# Interface changes in a nanobody designed against a GRAM domain-containing protein

Target, a GRAM domain-containing protein from Eubacteriales: MKKNLFIVSFCYHGLLGGDIIADDNAITYKTGKLTIPANLRNLEMKYTDIAGITEDRALFLPAVTIHMRSGESYKFVVFFARKRFCELLRSHGVM

Starting binder, a 113-residue nanobody (VHH): DVQLQASGGGSVQAGGSLRLSCVASQNILRFYVMGWYRQVPGSQRERVALIDEEGTLYAGSVEGRFTISRDNAKNSIYLQMNNLKPEDSAVYYCRAAGEGDYWGQGTQVTVSS

Predicted starting complex, target first:
Amino acid sequence: MKKNLFIVSFCYHGLLGGDIIADDNAITYKTGKLTIPANLRNLEMKYTDIAGITEDRALFLPAVTIHMRSGESYKFVVFFARKRFCELLRSHGVM
Amino acid sequence: DVQLQASGGGSVQAGGSLRLSCVASQNILRFYVMGWYRQVPGSQRERVALIDEEGTLYAGSVEGRFTISRDNAKNSIYLQMNNLKPEDSAVYYCRAAGEGDYWGQGTQVTVSS
Repeated sequence: MKKNLFIVSFCYHGLLGGDIIADDNAITYKTGKLTIPANLRNLEMKYTDIAGITEDRALFLPAVTIHMRSGESYKFVVFFARKRFCELLRSHGVM
Repeated sequence: DVQLQASGGGSVQAGGSLRLSCVASQNILRFYVMGWYRQVPGSQRERVALIDEEGTLYAGSVEGRFTISRDNAKNSIYLQMNNLKPEDSAVYYCRAAGEGDYWGQGTQVTVSS
């Protein structure tokens, strides 16, 4: 199974470095940072649970906000390859 | 499957310089975000520098001292490390991130006071 990896920083009271791994069902943010709640260190966002995305900026850096159907939003700086990241999400039905 | 081979580590006095190299086994640099990470025992790996076709990004602690570069013809990236400090001592790993996630074995950098 081919996995797509994106180097990101999670916007959570600062920028927290980590990765997003995309598979057939979900994107998952993973970080080794212990300064963030445990439930956010391995944050799974199933495509069916994503209401949409917004492309914007964080301090002049390219960012994507993931809007969950449950009401939460998670903002990530996507270092390089933001276009590929958004295209991957669209291929799984996320608008 | 992509193999990454890192080299160029060693021992140097504070204020000195080293150049790390990372060679990929396939022509992948145009399709992957390449980077250098470092790790000291007991700590998580930390991002040092990233590069793709559009630009570079550096950790604040190394900006102005380290320069990442690439040579697509040699399937290689480099990290020029100037003005080295004891805090830069670590195992340095190269990474290719894209439609796969590949890591090199690492190369030790030791900076003496």

The site combines strand residues of the target, including L5, I7 and D19, with a loop bearing F79 and F80. Binder V33, L50, D52, L57 and A97 cover the hydrophobic surface formed by target I7, F79 and F80. Binder framework residue R47 hydrogen-bonds to target S9 and the backbone of V8 and G18. In CDR3, binder R95 forms a salt bridge with target D19, and binder G98 shares a backbone hydrogen bond with target L5.

All structures and changes in binding described here are computational predictions, not experimental observations. Residues are numbered sequentially along each chain rather than by an antibody scheme. Each variant is built on and compared with the template, the best design up to that point.

## L29A+T56S

Predicted affinity for the target following L29A+T56S increases greatly over the starting design. Binder position 29, in CDR1, has no lasting target contact before or after, while position 56, in CDR2, shifts a faint contact from target F80 to F79. Elsewhere, binder Y32 gains a hydrogen bond to target N4 and contact with F6, although binder R47 leaves target F79 and binder R30 nears the like-charged target K2. The benefit may be indirect and cannot be assigned to either change alone. This variant becomes the template.

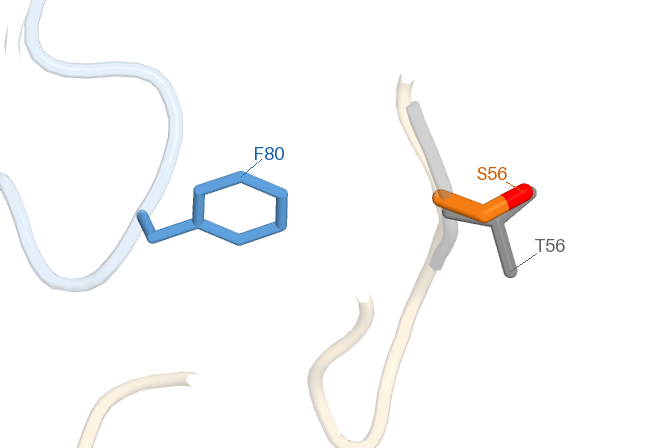
T56S beside target F80, with the old side chain in gray, the new one in orange and the target in blue. These views use one predicted model apiece and draw its polar contacts as dashes; the description keeps to bonds found in a majority of the models.

## G98S

G98S is predicted to render the binder far less sticky toward the target. The CDR3 glycine's backbone hydrogen bond with target L5 disappears, and serine only grazes target L5 and R84. Binder A97 also loses target I7, and binder Y32 shifts from target N4 and F6 to L5 and F80. Serine appears to disturb the fit of CDR3 along the target strand.

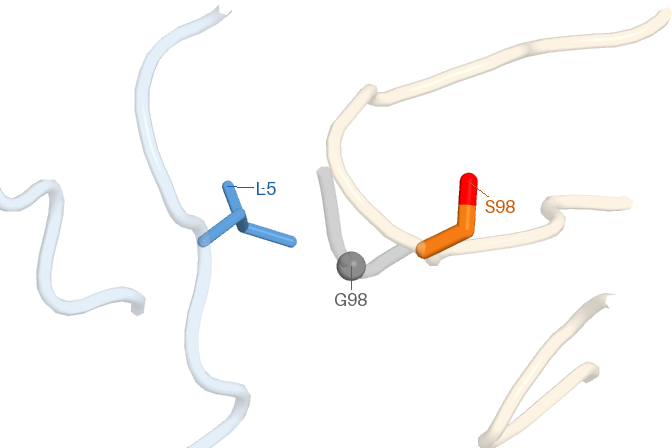
G98S beside target L5.

## R95N+D101F

Assuming the binder acquires R95N+D101F, the complex is expected to be much less stable. In the template's CDR3, R95 lies against target I7 and pairs with target D19, while binder D101 rests on target L5. The variant cannot be placed reliably on the target, so its contacts are unknown. Loss of the salt bridge is a plausible cause, since asparagine is short and neutral, but the bulky phenylalanine may contribute.

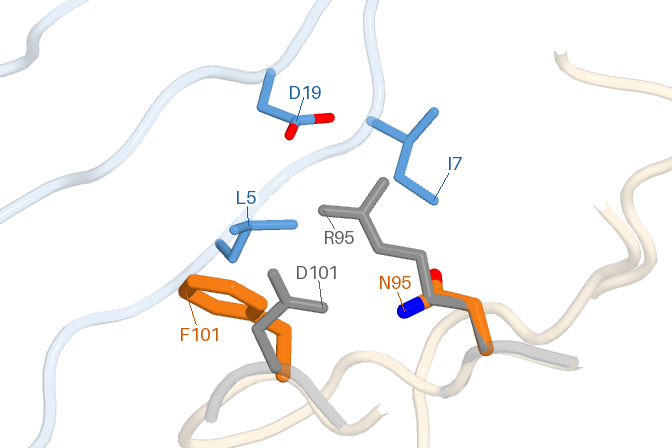
R95N+D101F laid onto the template's pose, with target L5, I7 and D19.

## Y32V+G98N

The modelled complex with the binder bearing Y32V+G98N is looser than with the template. Binder Y32, in CDR1, hydrogen-bonds to target N4 and lies against N4, F6, A81 and R84, whereas valine only skims target F80, A81 and R84. Binder N98 keeps the backbone bond to target L5 and adds further hydrogen bonding there. The contacts suggest that removing the tyrosine is costly, though the changes are not tested separately.

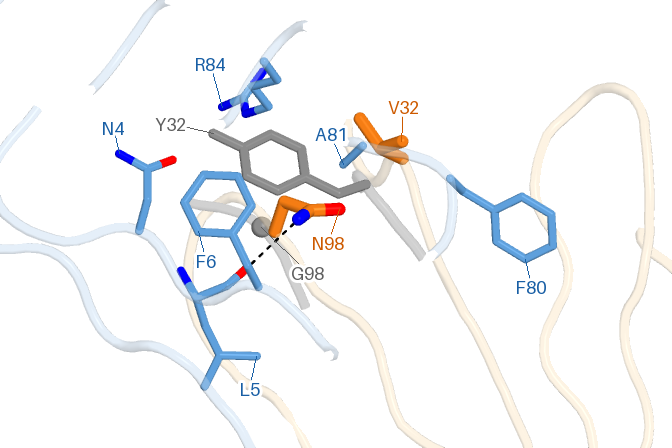
Y32V+G98N among target N4, L5, F6, F80, A81 and R84.

## D52E

The D52E variant's predicted grip on the target is far looser than before. Binder D52, in CDR2, sits against target F80, and with glutamate no dependable binding arrangement emerges. The charge is unchanged and the side chain grows by just a methylene group, which suggests that there is little room for a longer acid beside this aromatic ring.

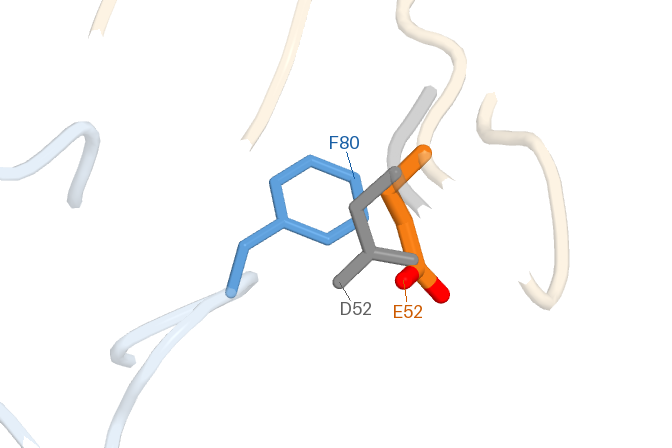
D52E beside target F80.

## L57W+R95K

Computed affinity following L57W+R95K, with the template as reference, decreases sharply. Binder L57, in CDR2, contacts target F80 in the template, and binder R95 engages target I7 and D19. The variant's position on the target is uncertain. Lysine keeps the positive charge but lacks arginine's flat, hydrogen-bonding guanidinium group, while tryptophan may crowd the target loop. Either could account for the loss.

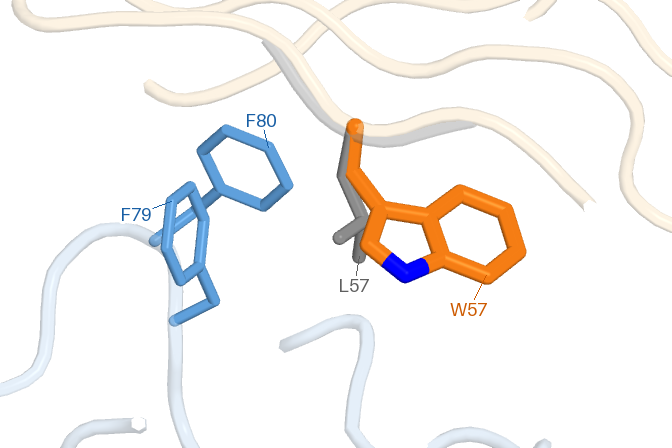
L57W laid onto the template's pose, with target F79 and F80.

## D101N+Y102S

D101N+Y102S is predicted to make the binder less sticky toward the target. In CDR3, N101 keeps the aspartate's contact with target L5 and removes a negative charge near target D19. Binder S102 gives up the tyrosine's marginal contact with target K2. Binder R47 gains contact with target I7 and F79, and binder L50 with target F79. These mostly favorable-looking shifts do not explain the decline.

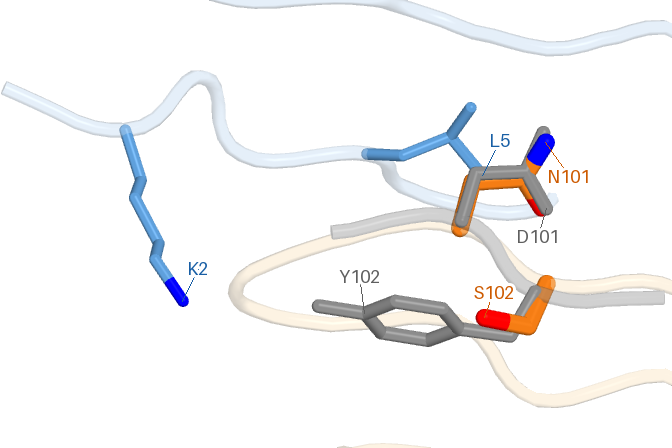
D101N+Y102S with target K2 and L5.

## L50W+D52H

If the binder acquires L50W+D52H, the complex is expected to be far less stable. In the template's CDR2, L50 nestles against target I7 and F80, and binder D52 also meets target F80. The variant has no well-defined placement. Both replacements bring larger, rigid rings to the same patch, so overcrowding is a reasonable inference.

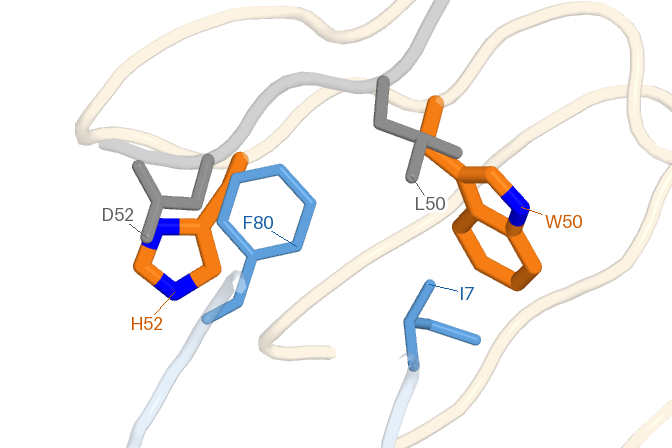
L50W+D52H with target I7 and F80.

## Y32D

The complex formed with the binder bearing Y32D is predicted to be tighter than with the template. Aspartate gives up the tyrosine's interactions with target N4 and F6, stays against target A81 and R84, and forms a salt bridge with R84. Pairing with this helix arginine apparently outweighs the lost hydrogen bond and aromatic contact. Y32D is carried into the template.

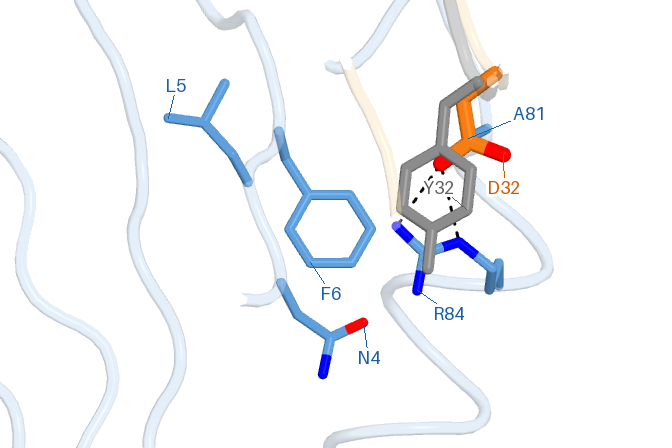
Y32D among target N4, L5, F6, A81 and R84.

## D32G+G100S

The D32G+G100S variant's computed grip is much looser than before, and its binding geometry is unresolved. Glycine has no side chain to replace binder D32 against target A81 and R84. In the template, binder G100 in CDR3 shares a backbone hydrogen bond with target K3, which may depend on glycine's flexibility. Either change could therefore remove an anchor.

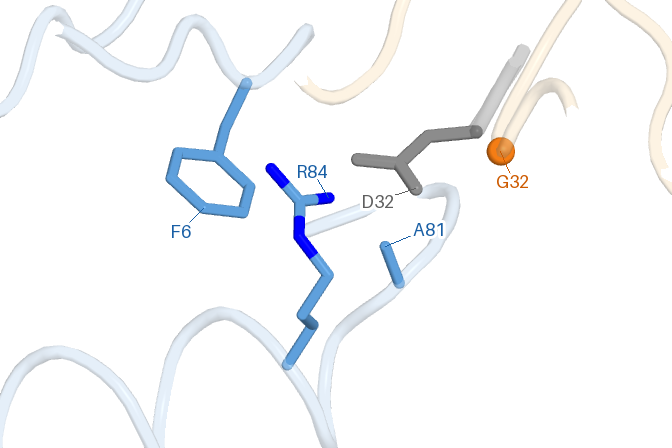
D32G with target F6, A81 and R84.

## D32M

Predicted affinity following D32M falls far below that of the template. Methionine keeps contact with target A81 and R84 and reaches F6, but cannot form the salt bridge. The backbone bond between binder G100 and target K3 is also lost. A flexible hydrophobic chain seems to offer too little in exchange for these polar interactions.

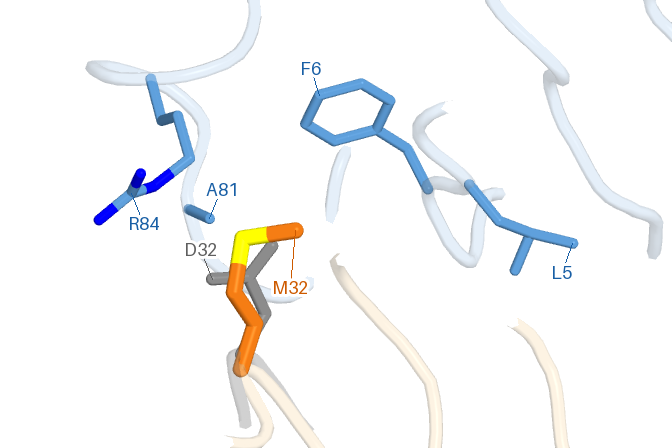
D32M with target L5, F6, A81 and R84.

## D32W+G55S

D32W+G55S is predicted to render the binder stickier toward the target. Tryptophan forfeits the salt bridge but spreads across target N4, F6, A81 and R84. In CDR2, S55 settles against target F79, where glycine only brushed F80. The broad, rigid indole may repay the lost charge pair as methionine does not, although the serine may share the credit. Both changes enter the template.

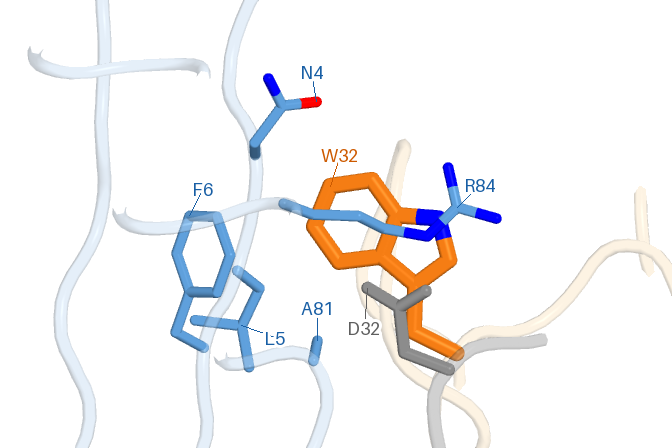
D32W among target N4, L5, F6, A81 and R84.

## L50Y+S55I

Assuming the binder takes on L50Y+S55I, the complex is expected to be much less stable. Binder Y50 meets target I7 and F80 as leucine does, while binder position 55 switches from target F79 to F80. Binder R47 gains target G17, but binder R95 and A97 both lose target I7. Added bulk in CDR2, from either change, may ease CDR3 off the strand.

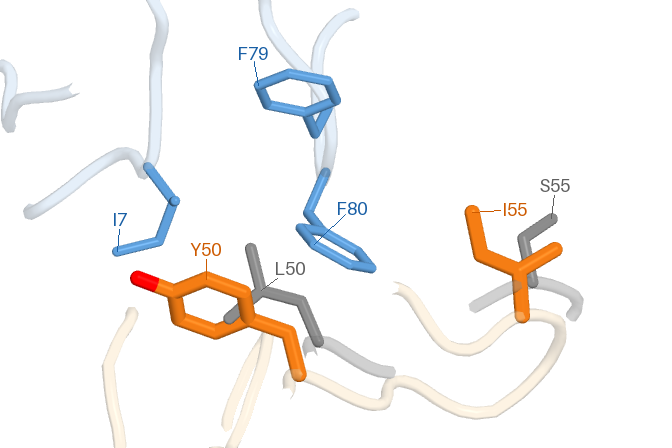
L50Y+S55I with target I7, F79 and F80.

## D52G+L57D

The modelled complex with the binder bearing D52G+L57D is looser than with the template. Binder G52 retains only a glancing contact with target F80, and binder D57 meets target F79 alone, where leucine covers both rings. Binder R47 and L50 pick up target F79 as binder S55 loses it. Poorer coverage of target F80, or a new charge beside the aromatic loop, may explain the decline.

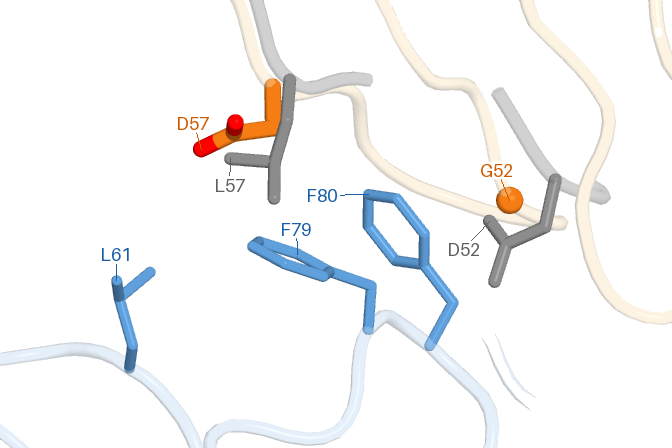
D52G+L57D with target L61, F79 and F80.

## W32Y

The W32Y variant's predicted grip on the target is far looser than before. Tyrosine hydrogen-bonds to the backbone of target L5, F6 and I7 and lies against L5, F6, F80 and A81, but lacks tryptophan's contacts with target N4 and R84. Because binder S55 is retained, this comparison isolates a preference for tryptophan over tyrosine. Spanning from the target strand to the helix may matter more here than added hydrogen bonds.

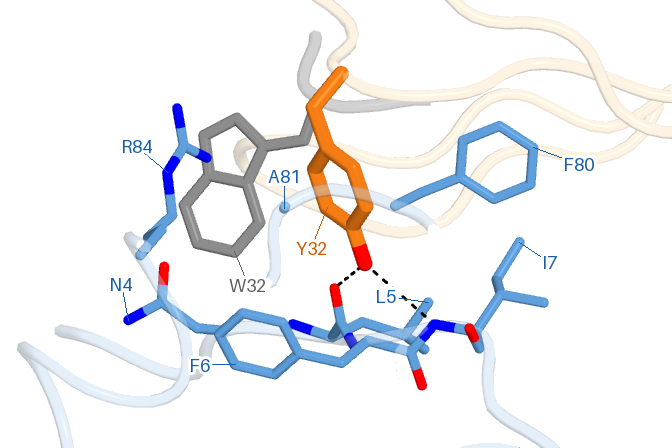
W32Y among target N4, L5, F6, I7, F80, A81 and R84.

## E99Q

Predicted affinity following E99Q is maintained at about the template's level. Binder E99, in CDR3, only brushes target K3 and N4, and glutamine makes similarly light contact with target K2, K3 and N4. The salt bridge between binder E99 and target K2 in the starting design is already absent, which may explain why the charge is dispensable. The template is unchanged.

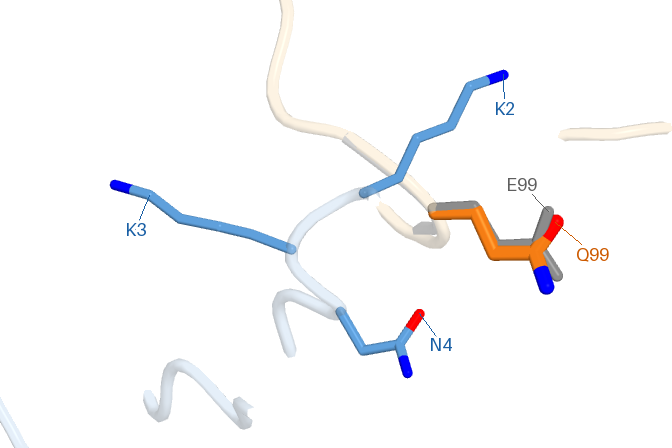
E99Q with target K2, K3 and N4.

## W32V+L50W

W32V+L50W is predicted to leave the binder far less sticky toward the target, and no reliable bound arrangement is found. Valine is probably too small to replace binder W32 across target N4, F6, A81 and R84, while tryptophan may be too large to replace binder L50 against target I7 and F80. Their separate effects are unknown, and neither change is kept.

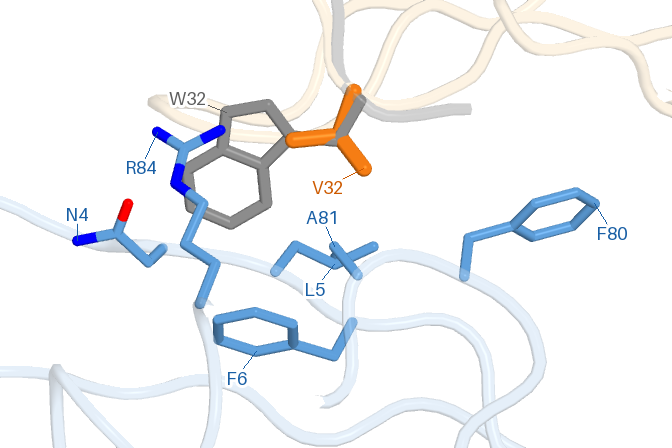
W32V among target N4, L5, F6, F80, A81 and R84.

## L29A+Y32W+G55S+T56S

The best design overall carries L29A+Y32W+G55S+T56S. It is predicted to bind far better than the starting design, and its interface is modelled with confidence.

Final sequence: DVQLQASGGGSVQAGGSLRLSCVASQNIARFWVMGWYRQVPGSQRERVALIDEESSLYAGSVEGRFTISRDNAKNSIYLQMNNLKPEDSAVYYCRAAGEGDYWGQGTQVTVSS

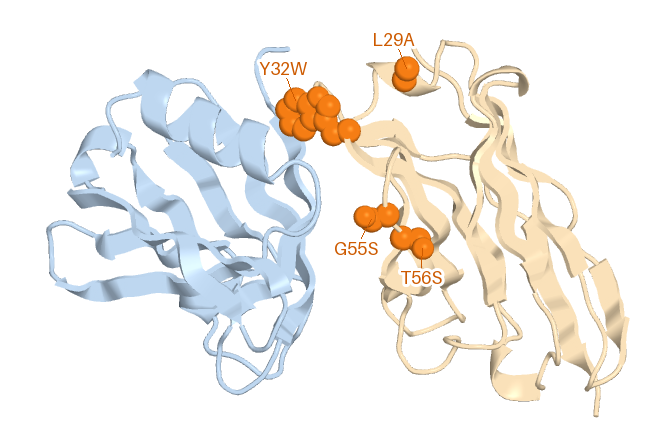
The whole final complex, with the target in pale blue, the binder in pale orange and the side chains that differ from the start as orange spheres.

## What the target wants from a binder

The predictions favor tryptophan at binder position 32, spanning target N4, F6, A81 and R84. Aspartate offers an alternative by pairing with target R84. Hydrophobicity alone seems insufficient, as methionine and the variants containing valine fare poorly.

Around target I7, F79 and F80, they favor small to medium side chains: hydrophobic V33, L50, L57 and A97 on the binder, with short, polar D52 and S55. Binder A29 and S56 are favored as a pair despite little direct contact. The modelled polar anchors are binder R47 against target V8, S9 and G18, binder R95 against target D19, and the backbone of binder G98 against target L5. Binder position 99 accepts glutamate or glutamine.

The predictions argue against glutamate at binder position 52 and serine at 98. They also disfavor variants that put an aromatic ring at binder position 50 or replace binder L57 or R95, though that evidence comes only from paired changes.